# Mutations in a minibinder against bacterial ribosomal protein bS16

The target was the bacterial small ribosomal subunit protein bS16.

Target sequence: MAVKIRLQRFGKKKQPFYRIVVADSREPRDGKYIESVGWYNPLPEPMQIEIKEDRVIHWLKKGAIPTDTVKALLRRKGIWLKWSLMKQGKDEAFIQAEYEKWLQLQVNREKREKEKKERSRLRKKQKKESGSEQGEAPSQEG

Starting minibinder sequence: SFEDDLREAREIVEFFGRFMEEFKEWMLEVIEEGRSGEISPEEFVRDFRLALRVYKSHAKQSALLLEDFLDEIEERRQ

Folding the sequences together gives this model.
Amino acid sequence: MAVKIRLQRFGKKKQPFYRIVVADSREPRDGKYIESVGWYNPLPEPMQIEIKEDRVIHWLKKGAIPTDTVKALLRRKGIWLKWSLMKQGKDEAFIQAEYEKWLQLQVNREKREKEKKERSRLRKKQKKESGSEQGEAPSQEG
Amino acid sequence: SFEDDLREAREIVEFFGRFMEEFKEWMLEVIEEGRSGEISPEEFVRDFRLALRVYKSHAKQSALLLEDFLDEIEERRQ
Repeated sequence: MAVKIRLQRFGKKKQPFYRIVVADSREPRDGKYIESVGWYNPLPEPMQIEIKEDRVIHWLKKGAIPTDTVKALLRRKGIWLKWSLMKQGKDEAFIQAEYEKWLQLQVNREKREKEKKERSRLRKKQKKESGSEQGEAPSQEG
Repeated sequence: SFEDDLREAREIVEFFGRFMEEFKEWMLEVIEEGRSGEISPEEFVRDFRLALRVYKSHAKQSALLLEDFLDEIEERRQ
């Protein structure tokens, strides 16, 4: 029996609510599930997303396979990093140190992205002022 | 592998597309409710802003996932 961790849509029309669920892979996408291990509620401002790391790790240890979208969410939250290190047999102190390093890299990535956008905007402004050229090609965003 | 990367990208895009149609239908329904007089102009603005906010939130989340994914591919190619 294959167990998957996947996103499932709940809520009524005009009231979307999403759960991250553990389910038998043979169940339909919107069918029964074993446990909810997180959720995404887009209605509040700001939007709310929660992933129960301990429950996700529990199911990963039991062989549950996340869909690629769920895995991407786990990577974004640093949970996949922790899981990968746990599979390597690393202890809690090492995992925590690597996780804190990873958090710092995320802060730096966000700073670099904002700086890239600001530089691109300034280059377009300077090019326009100095050259009197026609509009630029569409901007490139990573 | 690059094949695994393509599969992941496809799943994220399909996830995004699946819910984009729902949000389009939601916004169009609010417009029809305004046209039919079912809601007031004030209610229309309020309801449409809610639908738009939810649309923006979902689009932002999906874009962030794709951007992170593309950055990872680019780093591996180095």

All structures and outcomes here were computed rather than measured, so each statement about binding is a prediction resting on the score of a modelled interface.

## E33A

The E33A design was inferior by the score to the starting sequence, which was kept. In binder helix 1, E33 had formed a salt bridge with target K14, a pairing that alanine cannot make. The loss of that attraction may have contributed, but the mutant could not be placed reliably on the target, so its contacts were unknown.

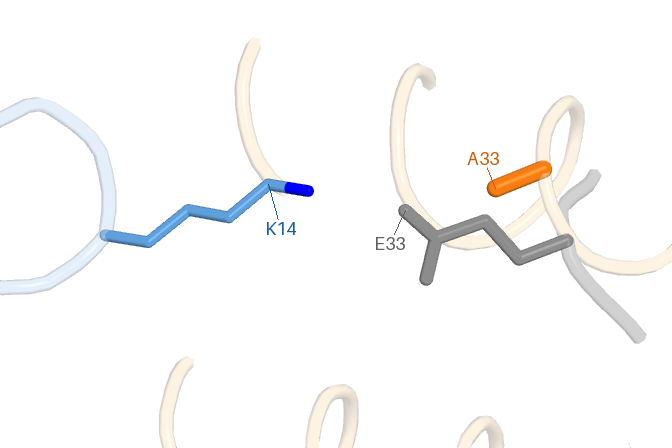
E33A beside target K14, with the old side chain in gray, the new one in orange and the target residue in blue. Dashes in these pictures mark polar contacts in a single prediction; the text goes by what most predictions agree on, which may be fewer bonds.

## A9L

With A9L, the modelled interface deteriorated relative to the start. Binder A9, in helix 1, had made no consistent contact with the target, and the leucine variant yielded no dependable model of the complex. A larger side chain might have disturbed the binder's own packing, although the contacts offered no explanation.

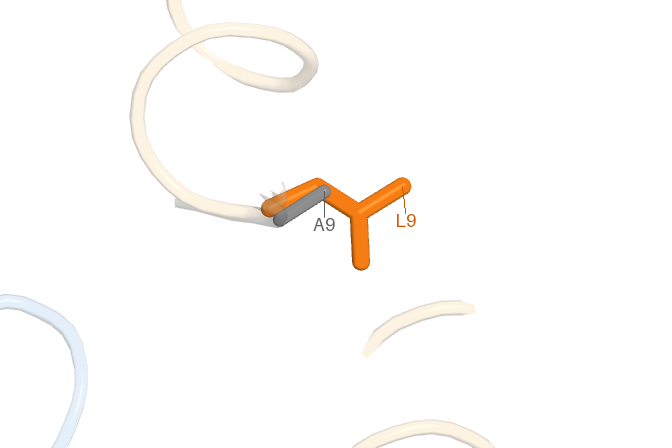
A9L superimposed on the earlier design's pose, with no target residue near enough to draw.

## Q61L

Q61L was far superior by the score and became the best design so far. In binder helix 2, Q61 had only grazed target M47, L73 and R76, whereas L61 packed against target Y40, M47, I49 and L73. These side chains form a largely hydrophobic patch, which probably suited leucine better than a polar amide.

Nearby, binder V54 gained contact with target P16, binder S57 hydrogen-bonded to the backbone of target P42, and binder H58 hydrogen-bonded to target Y40. Binder F19 lost its packing against target R9.

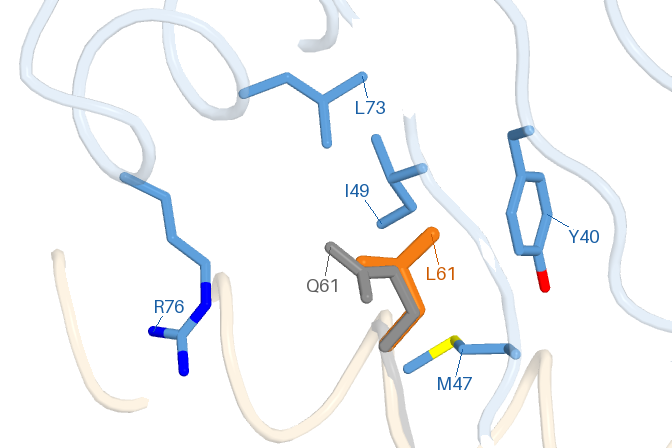
Q61L among target Y40, M47, I49, L73 and R76.

## F19E

Adding F19E improved the modelled interface, and the mutation was carried forward with Q61L. Binder F19, in helix 1, had made only marginal contact with target Y18; glutamate both packed against that tyrosine and hydrogen-bonded to it. A carboxylate can accept a bond from the tyrosine hydroxyl, which plausibly accounted for the gain. Binder F23 also gained packing against target P16, while binder E11 lost its bond to the backbone of target D68 and binder E29 its packing against target K14.

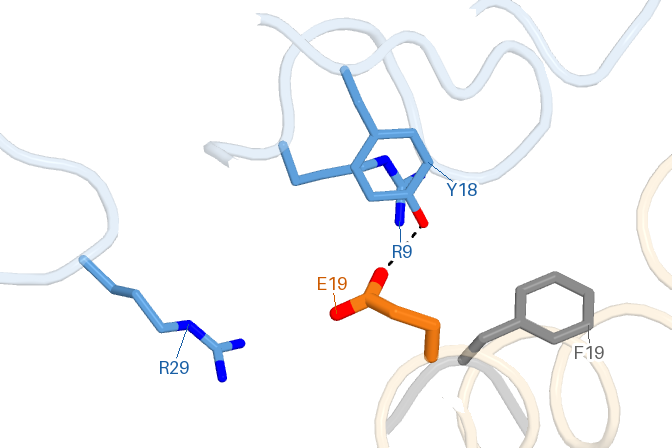
F19E with target R9, Y18 and R29.

## E8D

The E8D design was inferior by the score to Q61L/F19E. Binder E8, in helix 1, had lain against the like-charged target D68 while forming a salt bridge with target R75. Aspartate stayed next to that acidic residue but lost the bridge. Being a methylene shorter, it apparently kept the repulsion without reaching the compensating positive charge.

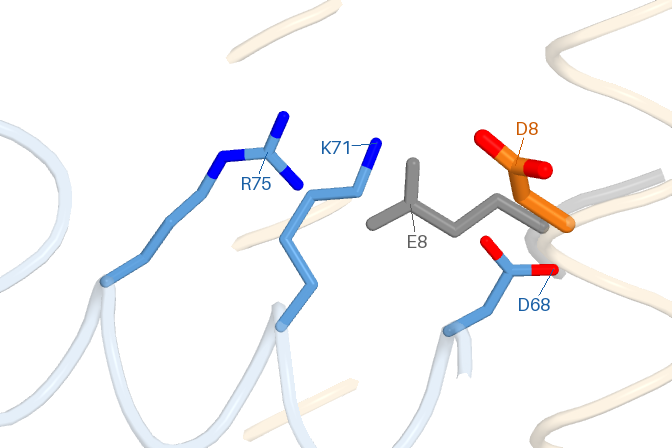
E8D near target D68, K71 and R75.

## E11W

The modelled interface deteriorated sharply with E11W. Despite sitting near the negative charge of target D68, E11 in binder helix 1 had hydrogen-bonded to the backbone and side chain of target T69. Tryptophan instead rested against target D68, K71, A72 and R75, and binder E8 lost contact with target D68. Broader packing over this mostly charged surface seemed a poor substitute for the bonds to T69.

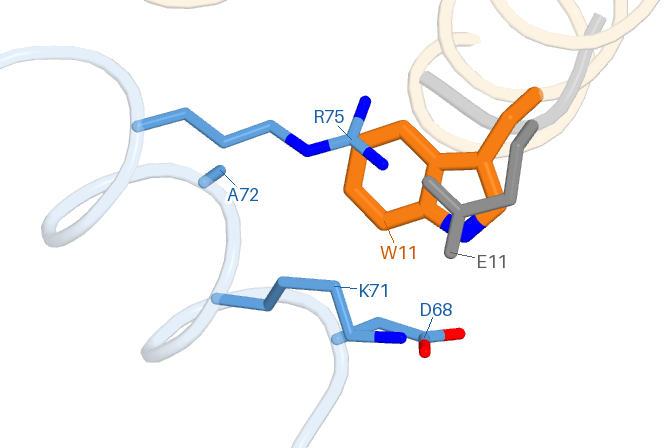
E11W with target D68, K71, A72 and R75, the old binder superimposed on the new pose.

## M20K

By the score, M20K was inferior to the best design so far. Neither methionine nor lysine at this helix 1 position touched the target consistently, so the contacts did not explain the result. One possibility is that a charged residue was less compatible with the packing between the binder's helices.

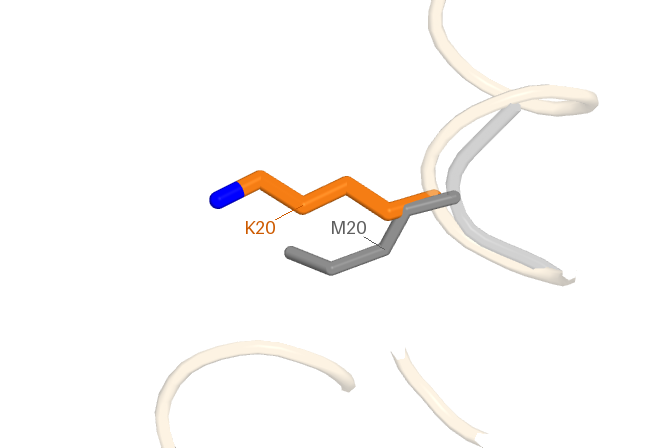
M20K, with no target residue close enough to be shown.

## W26A/L65Y

The double mutation W26A/L65Y was far inferior by the score. In binder helix 1, W26 had packed against target K14, whereas alanine made no lasting contact. In helix 2, L65 had lain against target A72, L73 and R76, whereas tyrosine met target D68, K71, A72 and R75.

The binder shifted on the target. Its E8 lost contact with target D68 and R75, while its F15, D47 and L50 reached target D68, K14 and Q15, respectively. Removing the indole or enlarging the leucine could each have been harmful, and this design did not separate the effects.

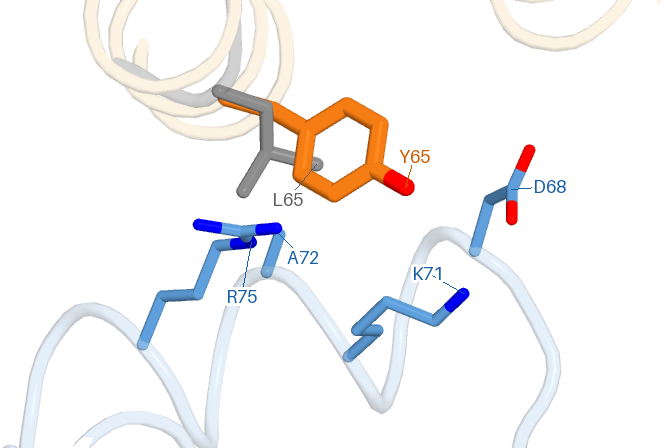
L65Y with target D68, K71, A72 and R75, the old binder overlaid on the new pose.

## F16Y

F16Y caused a large deterioration of the modelled interface. Binder F16, in helix 1, had packed against target T69, but tyrosine held no stable contact with the target. The residues differ only by a hydroxyl, which suggested that the ring occupied a site with little room for an added polar group or no partner for it.

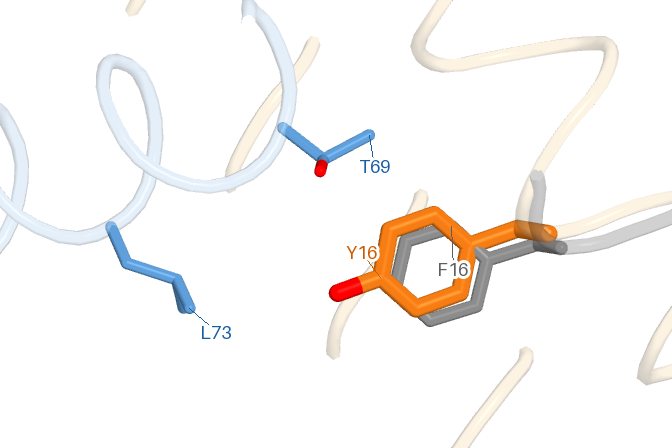
F16Y next to target T69 and L73.

## W26P

The W26P design was far inferior by the score. Binder W26 had leaned on target K14, and no trustworthy placement was obtained for the proline variant. Proline removes the aromatic surface and also lacks the backbone NH needed for helical hydrogen bonding. Distortion of helix 1 may therefore have compounded the loss of packing.

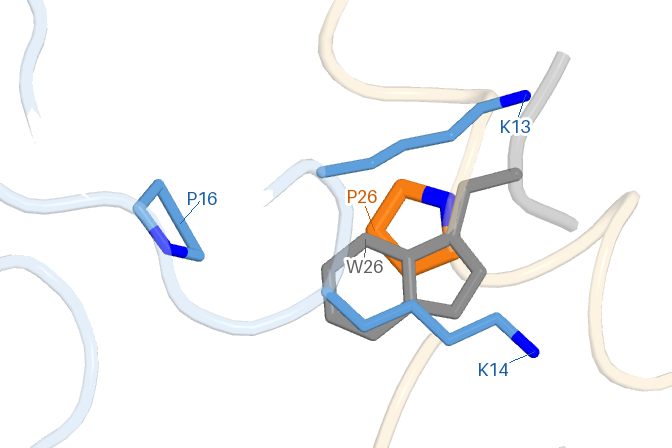
W26P overlaid on the earlier design's pose, with target K13, K14 and P16.

## S57V

With S57V, the modelled interface deteriorated markedly. Serine at this position in binder helix 2 had packed against target P42 and M47 and hydrogen-bonded to the P42 backbone. Valine retained the packing but could not form the bond. Binder V54 also lost contact with target L43, as did binder K60 with target M47. The site appeared to favor a hydrogen-bond donor over a branched nonpolar side chain.

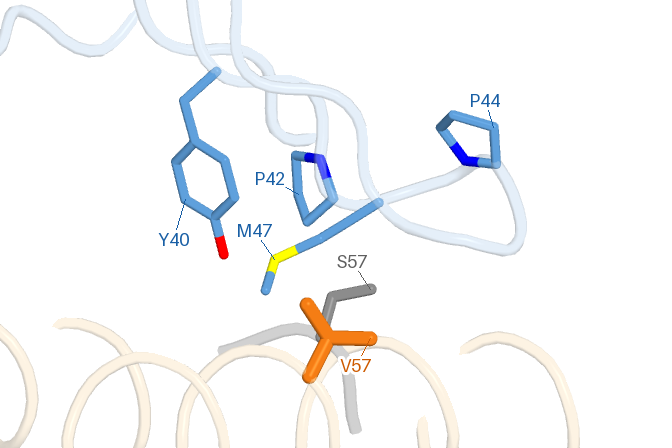
S57V among target Y40, P42, P44 and M47.

## H58W

H58W was far inferior by the score to the best design so far. In binder helix 2, H58 had hydrogen-bonded to target Y18 and Y40 and packed against these tyrosines and target P42. Tryptophan still touched the tyrosines, but the side-chain bonds gave way to a bond from its backbone to Y40.

Binder S57 gained bonds to target Y40 but lost target M47, and binder L61 and E72 lost packing against target L73 and R75, respectively. The larger ring probably disrupted a close polar fit and displaced its neighbors.

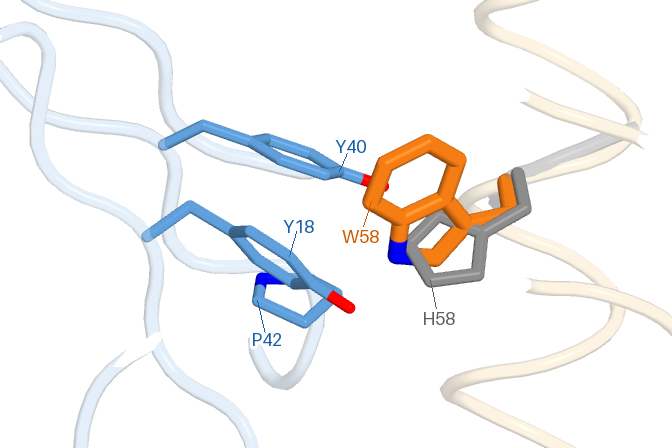
H58W with target Y18, Y40 and P42.

## R53F

The modelled interface deteriorated when R53F was introduced. Binder R53, in helix 2, had packed against target L43, and phenylalanine extended that contact to P44 and E45 in the same loop. However, binder L50 and V54 lost target L43, and binder S57 lost target M47. The rigid ring seemed to gain its contacts at the expense of the surrounding fit.

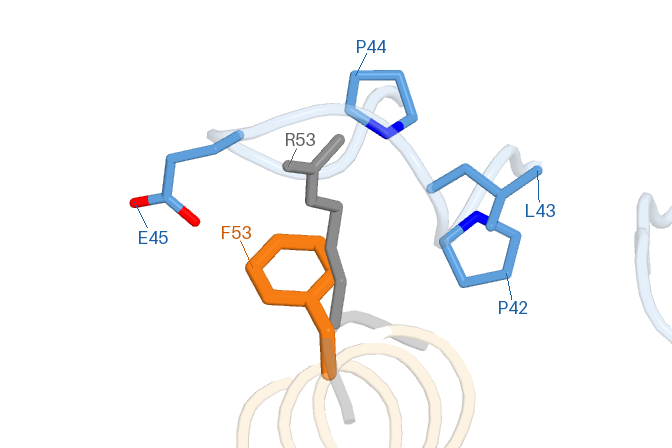
R53F alongside target P42, L43, P44 and E45.

## E19Y/E22Y

Together, E19Y/E22Y gave a design far inferior by the score, leaving Q61L/F19E as the best design so far. In binder helix 1, Y19 kept the packing against target Y18 but lost the glutamate's hydrogen bond. Y22 replaced a salt bridge to target R9 with a hydrogen bond and packing, and binder F23 lost contact with target P16. Acidic side chains probably suited this basic region better than bulky neutral rings, although neither mutation was tested alone.

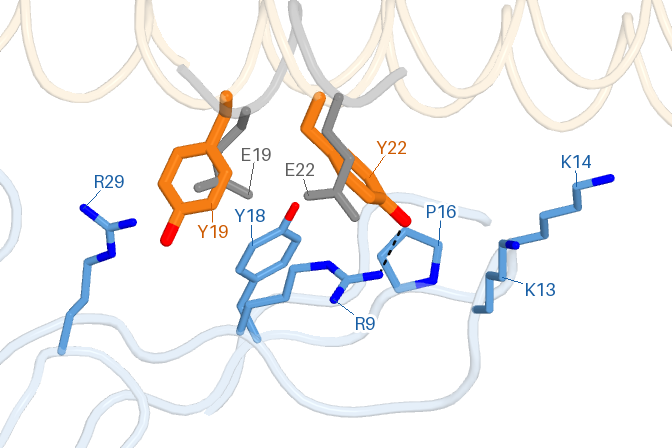
E19Y/E22Y with target R9, K13, K14, P16, Y18 and R29.

## F69L

F69L greatly improved the modelled interface and was carried forward. Phenylalanine and leucine at this position in binder helix 2 both merely brushed target R75, so direct contacts did not account for the gain.

Elsewhere, binder E11 recovered its bond to the backbone of target D68, binder I12 packed against target A72, and binder R53 reached target E45. The salt bridge between binder E29 and target K13 was lost. The smaller side chain may have allowed the helices to settle more closely against the target.

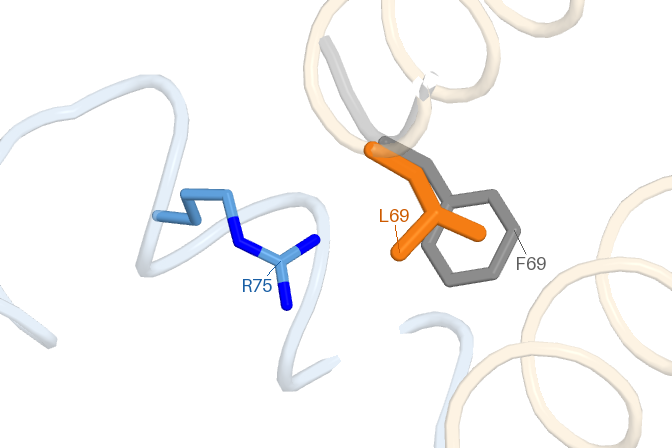
F69L beside target R75.

## S57N

The S57N design was about level by the score with Q61L/F19E/F69L, which remained the best design so far. Asparagine preserved serine's packing against target P42 and M47 and its bond to the P42 backbone, and added a bond to the backbone of target P44. Its tolerance, unlike that of valine, was consistent with a need for a donor here.

Other changes may have cancelled out. Binder W26 gained target P16 and binder E29 regained target K13, but binder R18 approached the like-charged target R29. Binder F16 and R53 lost packing against target T69 and L43, respectively, and binder H58 lost its bond to target Y18.

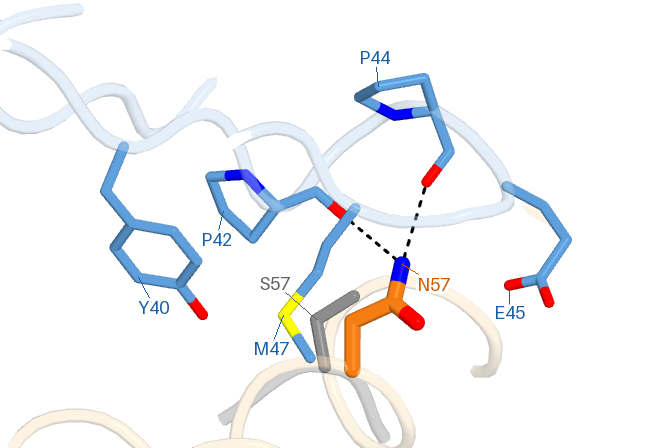
S57N among target Y40, P42, P44, E45 and M47.

## L64I

L64I left the score essentially unchanged and was not retained. Both isomers packed against target R76 from binder helix 2, suggesting that either aliphatic shape could cover the arginine's hydrocarbon stem. Binder R18 moved near the positive charge of target R29 and binder R53 lost contact with target E45, with no evident net effect.

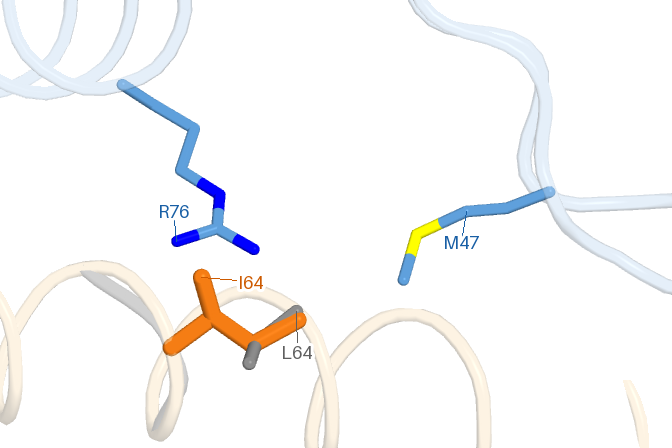
L64I with target M47 and R76.

## F23V/S57N

The F23V/S57N design was superior by the score, and both mutations were carried forward. In binder helix 1, F23 had packed against target P16; valine made no persistent target contact, and binder W26 now reached that proline. Binder N57 again bonded to the backbone of target P42 and P44. Binder E29 gained salt bridges with target K13 and K14, whereas binder E19 lost one with target R9, and binder F16 and R53 lost packing against target T69 and L43.

Because S57N alone had been neutral, the gain appeared to require F23V, by itself or in combination. The smaller residue may have eased the approach of helix 1 to the lysine-bearing target loop.

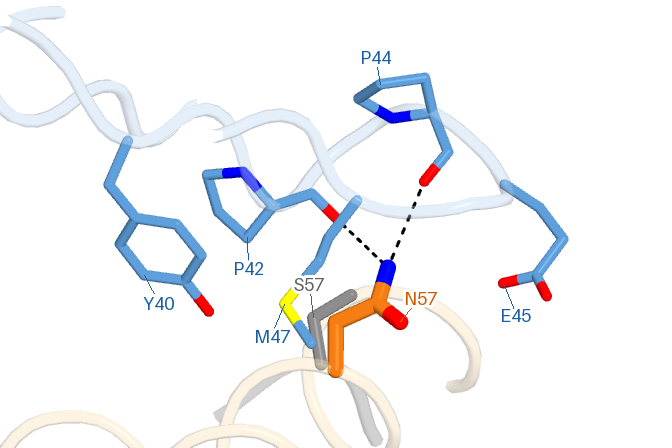
S57N in the double mutant, with target Y40, P42, P44, E45 and M47.

## E8Q

With E8Q, the modelled interface neither improved nor deteriorated appreciably, and the mutation was not kept. Glutamine still packed against target D68, now without charge repulsion, and exchanged the salt bridge to target R75 for a hydrogen bond. These effects plausibly balanced; alongside E8D, they suggested that reaching R75 mattered more than carrying a charge. Binder F16 regained target T69 and binder K60 paired with target E45, while binder E22 lost its bridge to target R9.

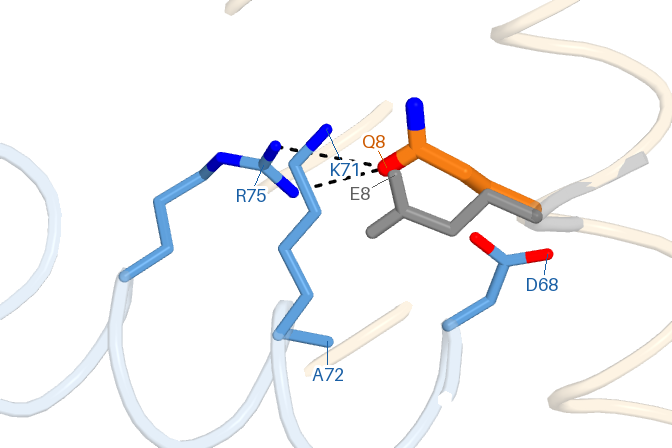
E8Q near target D68, K71, A72 and R75.

## F19E/F23V/S57N/Q61L/F69L

The best design overall carried F19E/F23V/S57N/Q61L/F69L. It was far superior by the score to the start, and its interface was predicted with confidence.

Final sequence: SFEDDLREAREIVEFFGREMEEVKEWMLEVIEEGRSGEISPEEFVRDFRLALRVYKNHAKLSALLLEDLLDEIEERRQ

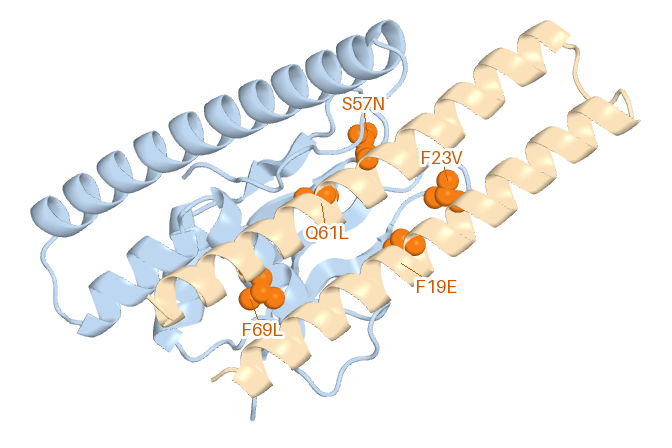
The whole final complex, with the target in pale blue, the binder in pale orange and side chains that differ from the start as orange spheres.

The predictions favored a hydrophobic center on binder helix 2, with leucine at position 61 against target Y40, M47, I49 and L73, supported by aliphatic residues at 64 and 65 near target R76. Beside this center, they favored compact polar side chains: serine or asparagine at 57 for the backbone around target P42, and histidine at 58 for target Y18 and Y40.

On binder helix 1, the preferred pattern was glutamate at 11 and 19 to hydrogen-bond with target T69 and Y18, phenylalanine at 16, and glutamate or glutamine at 8 to reach target R75. The best design also kept W26 against target K14 and P16. Its acidic residues met the target's basic ones at both ends: binder E22, E29 and E33 faced target R9, K13 and K14, and binder D68, D71 and E72 faced target R76, R109 and R75.

Smaller hydrophobic residues were favored at binder position 69 and, alongside N57, at 23, despite little direct contact. The predictions disfavored replacing hydrogen-bonding residues with bulky or nonpolar ones, shortening the acids at 8 and 33, and placing phenylalanine at 53 or proline at 26. Even away from the interface, they argued against added bulk at 9 and a positive charge at 20.